Researcher: A histidine on a loop marks this site on the DRBM domain of human spermatid perinuclear RNA-binding protein.

The target sequence is: DLMNALMRLNQIRPGLQYKLLSQSGPVHAPVFTMSVDVDGTTYEASGPSKKTAKLHVAVKVLQAMGY

The starting minibinder, of 86 residues, is: SLLELLEAFARAFANIVDDLDAADPDSADAREDRERAIAFIDDLWRELGGSEAGMREYAALLRRQSRHRHRIFMPLLREWRRRRAQ

The predicted pose of the binder on its target:
Amino acid sequence: DLMNALMRLNQIRPGLQYKLLSQSGPVHAPVFTMSVDVDGTTYEASGPSKKTAKLHVAVKVLQAMGY
Amino acid sequence: SLLELLEAFARAFANIVDDLDAADPDSADAREDRERAIAFIDDLWRELGGSEAGMREYAALLRRQSRHRHRIFMPLLREWRRRRAQ
């Protein structure tokens, strides 16, 4: 579930540091790309807000962990 | 149309509110998100052709859609106006 992914990942791995890789597009329709490094692997994703991009990253991390 | 423009900006503002809500209030992220919100208002003002009536209509649209977003918007609009006056 996308809405819960950030909370789930924080419970499993507290203190992960998400990085803003880029912000593009007009101010009223931006695209944010966020990343996080977990166990030597970098996961990236994009979204219309930093929160949504982080949620997409968290989903990728959880999927890689088998969740 | 004007309504289509206002609706597009309202959808975009919802995402800004998501980021503002998610940030630690005293963090660098919160300050950056706030600056983005003020820049957003500046862009809206330009798209409205510098219309105060247009800005009032936008604020009213936000209030109808979400009291929360409107509550966040109004202090940001006040700050934007303060900066513009300088």

How do they meet?

Modeller: Structures and outcomes here are all computed predictions, with no laboratory measurement behind them. Two binder helices lie against the target's His28 and Val27, its strand residue Phe32, and a stretch from Pro48 to Lys51, where a target loop runs into a helix.

Researcher: Binder Ala12 rests against target His28, while binder Asp19 touches target Ser49 and Lys50 and hydrogen-bonds to the backbone of Lys50 and Lys51. What is the expected outcome of A12S with D19E?

Modeller: Probably diminished binding. No reliable bound arrangement emerges, and neither substitution can be blamed alone. The start remains the baseline, the best design so far.

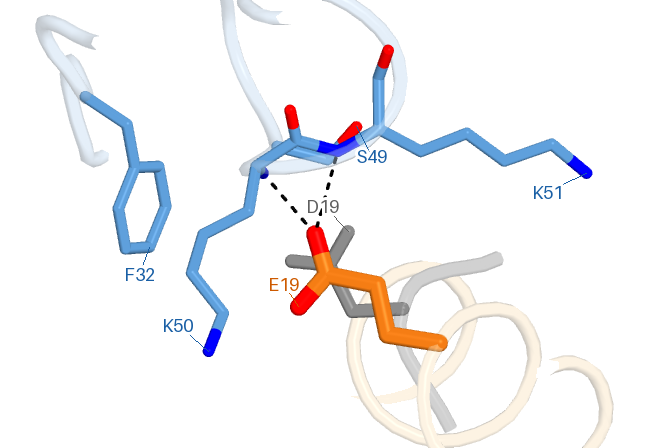
D19E near target Phe32, Ser49, Lys50 and Lys51, with the old side chain gray, the new one orange and target residues blue. Dashes in these pictures mark polar contacts in a single prediction; the description keeps to bonds found in a majority of the models.

Researcher: Binder Asp29 only grazes target Lys50. Is predicted binding worse or better with D29E?

Modeller: Better, and this becomes the baseline. Glu29 lies against Lys50 and forms a salt bridge, probably because the extra methylene brings its charge within reach. Binder Ala39 also gains contact with target Val27.

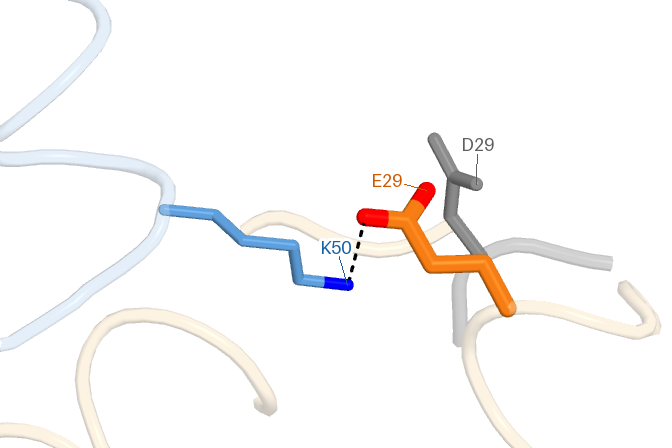
D29E beside target Lys50.

Researcher: Binder Ala12 sits against target His28. How is A12N expected to compare with the baseline?

Modeller: Binding is likely impaired, so alanine stays. Asn12 hydrogen-bonds to the His28 backbone and touches target His28 and Ala29, but contacts elsewhere with target Val27, Ser49 and Lys50 are lost. A larger residue here may shift the binder.

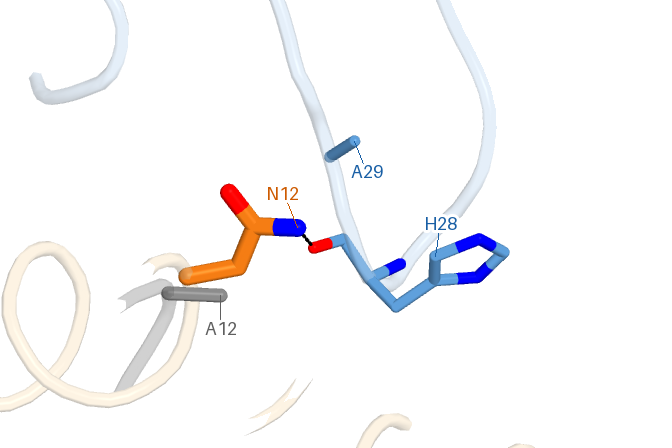
A12N beside target His28 and Ala29.

Researcher: Binder Ala39 touches target Val27. Give me a call on A39W: keep, cut or indifferent?

Modeller: Cut; predicted binding worsens. Trp39 finds no stable partner. Binder Ala8 and Asp43 gain contacts, but packing is lost from binder Glu29, Arg36 and Phe40 onto target Lys50, Phe32 and His28, respectively. The bulky ring may disturb how the second helix sits.

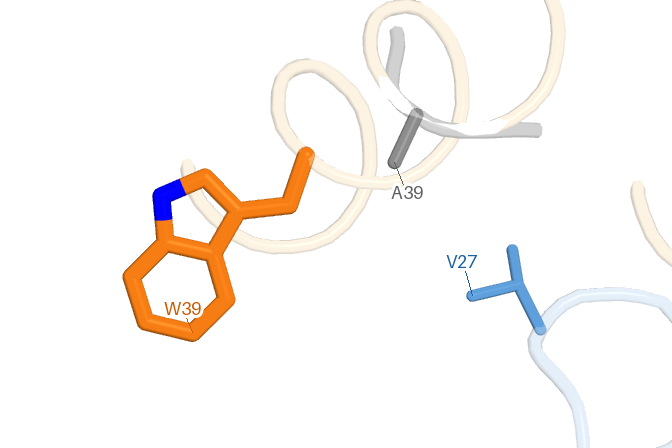
A39W beside target Val27.

Researcher: Binder Arg36 lies against target Phe32. Assuming R36W is introduced, is binding predicted to drop?

Modeller: Yes, steeply, so arginine stays. The complex has no trustworthy pose, leaving no contacts to explain the loss.

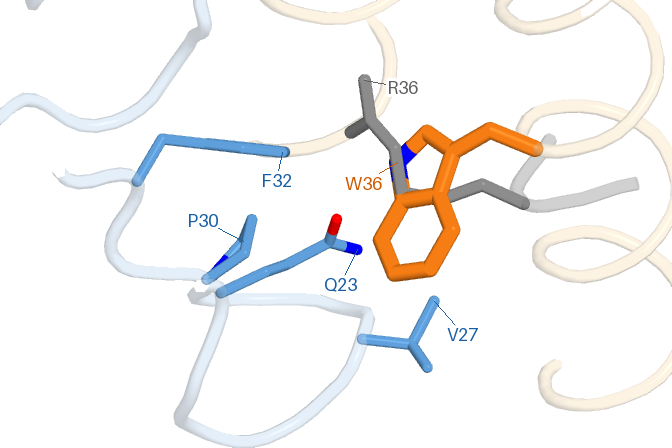
R36W with target Gln23, Val27, Pro30 and Phe32.

Researcher: What outcome is expected from R36V, at that same contact with target Phe32?

Modeller: Probably greatly diminished binding, so the baseline holds. Again the pose is uncertain. Hydrophobic character alone, whether aromatic or branched, seems unable to replace arginine.

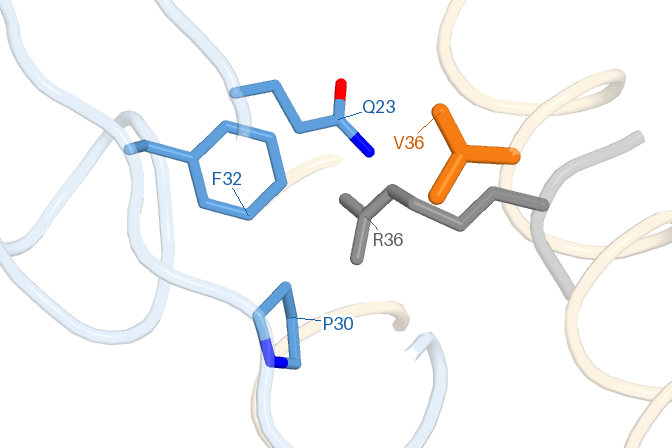
R36V with target Gln23, Pro30 and Phe32.

Researcher: Binder Phe9 and Ala12 both contact target His28. Is predicted binding worse or better with F9Y plus A12G?

Modeller: Far better, and both enter the baseline. Tyr9 keeps the packing and adds a hydrogen bond to His28, which Gly12 hardly touches. Binder Asp43 trades its His28 hydrogen bond for contact with target Val27, while binder Ala39 loses its Val27 packing. Glycine may make room for histidine to meet the hydroxyl, but this trial cannot divide the credit.

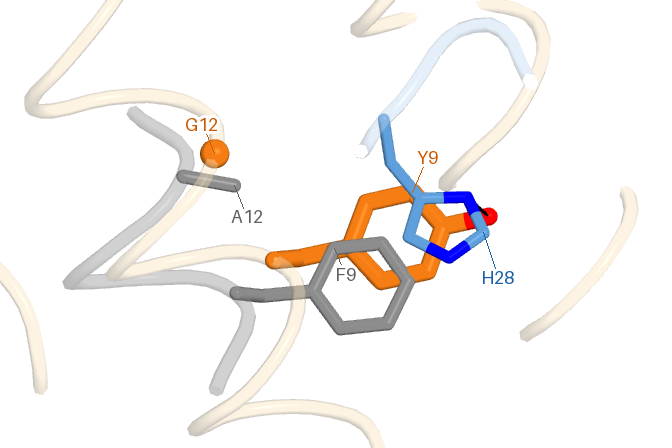
F9Y and A12G around target His28.

Researcher: Binder Arg36 still meets target Phe32. How is R36K expected to compare with this baseline?

Modeller: Binding is likely impaired, so it is set aside. Lys36 hydrogen-bonds to target Gln23 and sits near the like-charged target Lys50, while the Phe32 contact and binder Tyr9's hydrogen bond disappear. Positive charge seems insufficient; arginine's reach and flat guanidinium group may suit the aromatic ring.

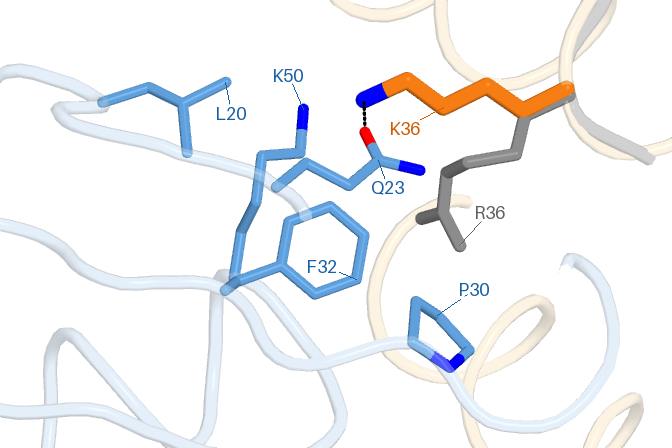
R36K with target Leu20, Gln23, Pro30, Phe32 and Lys50.

Researcher: Binder Asn15 rests on target Pro48, and binder Ala39 now just brushes target Val27. N15L with A39T: keep, cut or indifferent?

Modeller: Cut; predicted binding worsens. Leu15 touches target Pro48 and Ser49, and Thr39 remains marginal. Among other shifts, binder Glu29 gains a salt bridge to target Lys54 but loses packing against target Lys50, and binder Tyr9 loses its hydrogen bond. Either substitution could be responsible.

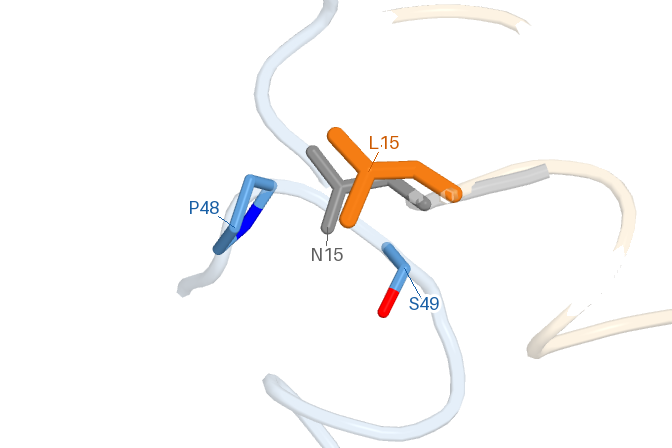
N15L beside target Pro48 and Ser49.

Researcher: Suppose N15L, at target Pro48, comes with A22E, where binder Ala22 scarcely reaches target Lys51. Is binding predicted to drop?

Modeller: Yes, sharply, and neither is kept. Leu15 again adds target Ser49, and Glu22 forms a salt bridge with Lys51. However, binder Asp19 loses its Ser49 contact and binder Tyr9 its hydrogen bond. Leucine may intrude on a polar patch, though it never appears alone.

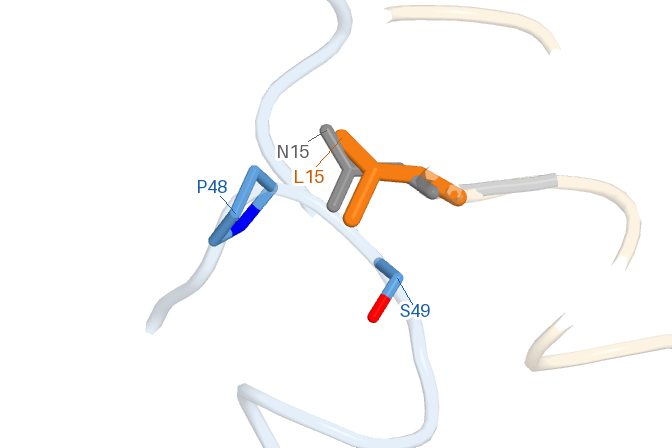
N15L, from the pairing with A22E, beside target Pro48 and Ser49.

Researcher: Binder Asp33 forms a salt bridge with target Lys50, and binder Asp43 touches target Val27. What is expected from D33T with D43S?

Modeller: Probably much weaker binding, so both aspartates stay. Thr33 has no lasting contact, and Ser43 only skims target Val27 and His28. Binder Glu29 also releases Lys50, and binder Tyr9's hydrogen bond goes. Losing both salt bridges to Lys50 is a plausible cause, although D43S may contribute.

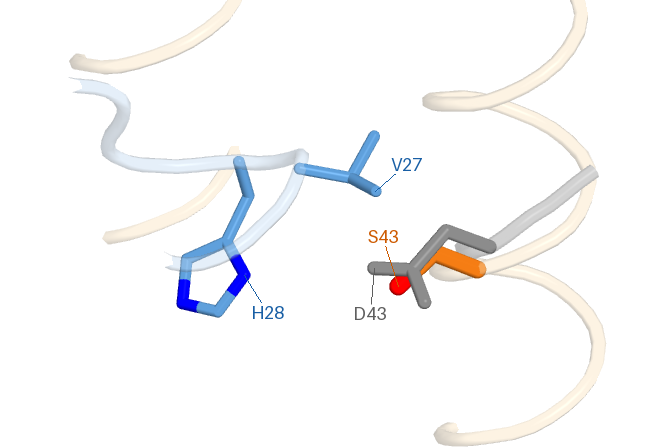
D43S beside target Val27 and His28.

Researcher: With binder Asp43 against target Val27, is predicted binding worse or better after D43E?

Modeller: Worse, so the baseline stands. Glu43 exchanges that contact for a hydrogen bond to target His28, and binder Phe40 picks up Val27. These contacts do not readily explain the decline.

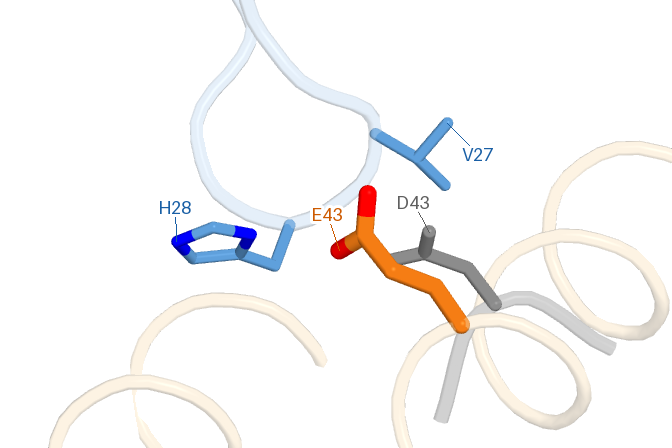
D43E beside target Val27 and His28.

Researcher: Binder Ala22 grazes target Lys51, and binder Arg36 leans on target Phe32. How should A22E with R36V compare with the baseline?

Modeller: Binding is predicted to be impaired, and neither carries forward. Glu22 pairs with Lys51, but Val36 makes no consistent contact. Binder Tyr9's hydrogen bond and Glu29's packing also go. The new salt bridge apparently cannot make up for removing arginine.

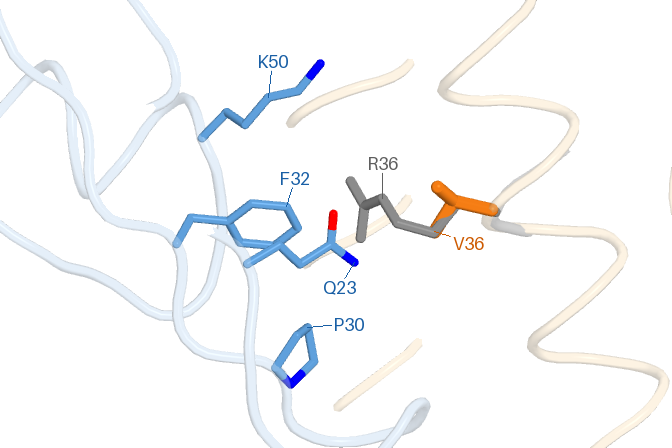
R36V with target Gln23, Pro30, Phe32 and Lys50.

Researcher: Binder Asp19 holds the backbone of target Lys50 and Lys51, while binder Asp33 pairs with Lys50's charge. D19E with D33E: keep, cut or indifferent?

Modeller: Cut; predicted binding worsens greatly. Glu19 preserves the backbone hydrogen bonds, but binder Glu33 and Glu29 both lack their salt bridges, and binder Asn15 leaves target Pro48. Charge is unchanged, so length probably matters at one or both positions.

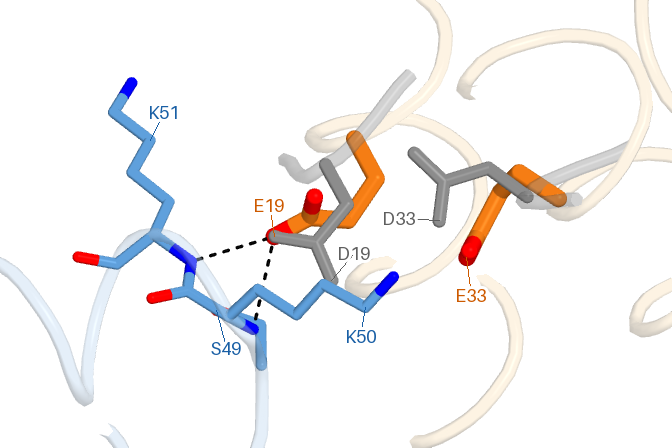
D19E and D33E with target Ser49, Lys50 and Lys51.

Researcher: Binder Phe40 lies against target His28. Assuming F40L is introduced, is binding predicted to drop?

Modeller: No, it is predicted to rise slightly, and Leu40 joins the baseline. It keeps the His28 contact, suggesting an aromatic ring is unnecessary here. Binder Tyr9 loses its hydrogen bond, so the contacts leave the small gain unexplained.

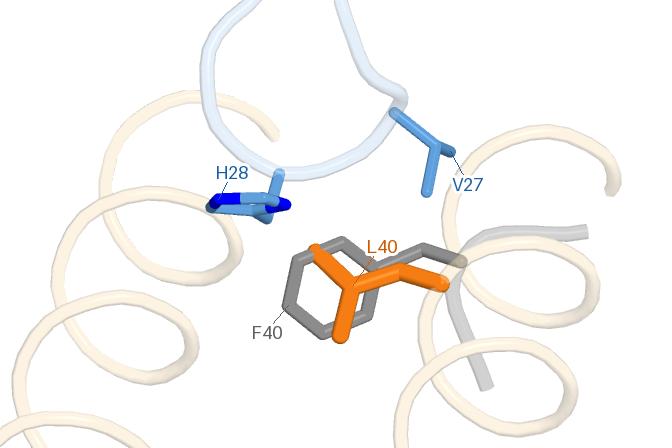
F40L beside target Val27 and His28.

Researcher: Which design ranks best overall?

Modeller: The one carrying F9Y, A12G, D29E and F40L, with a confidently modelled interface and far better predicted binding than the start.

Its sequence is: SLLELLEAYARGFANIVDDLDAADPDSAEAREDRERAIALIDDLWRELGGSEAGMREYAALLRRQSRHRHRIFMPLLREWRRRRAQ

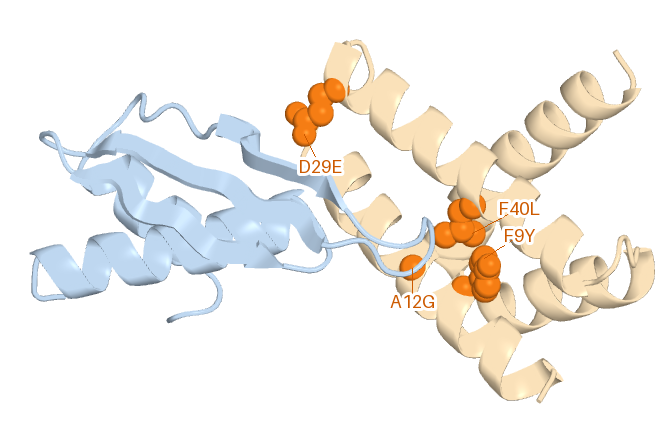
The final complex, with the target pale blue, the binder pale orange and side chains that differ from the start as orange spheres.

Researcher: What does this target want from a binder?

Modeller: The predictions favor acids of particular lengths around target Lys50: binder Glu29 and Asp33 for salt bridges, and Asp19 for the backbone of target Lys50 and Lys51. They also favor binder Arg36 on target Phe32, binder Asp43 on target Val27 and, less certainly, binder Asn15 on target Pro48. Around target His28, they prefer binder Tyr9 and Gly12 as a pair, with a slight edge for Leu40; the tyrosine's hydrogen bond appears dispensable.

On the binder, they argue against enlarging position 12, placing tryptophan at 39, replacing Arg36, or lengthening Asp43 or the Asp19 and Asp33 pair. An added hydrogen bond or salt bridge does not ensure better predicted binding, especially when existing contacts are lost with it.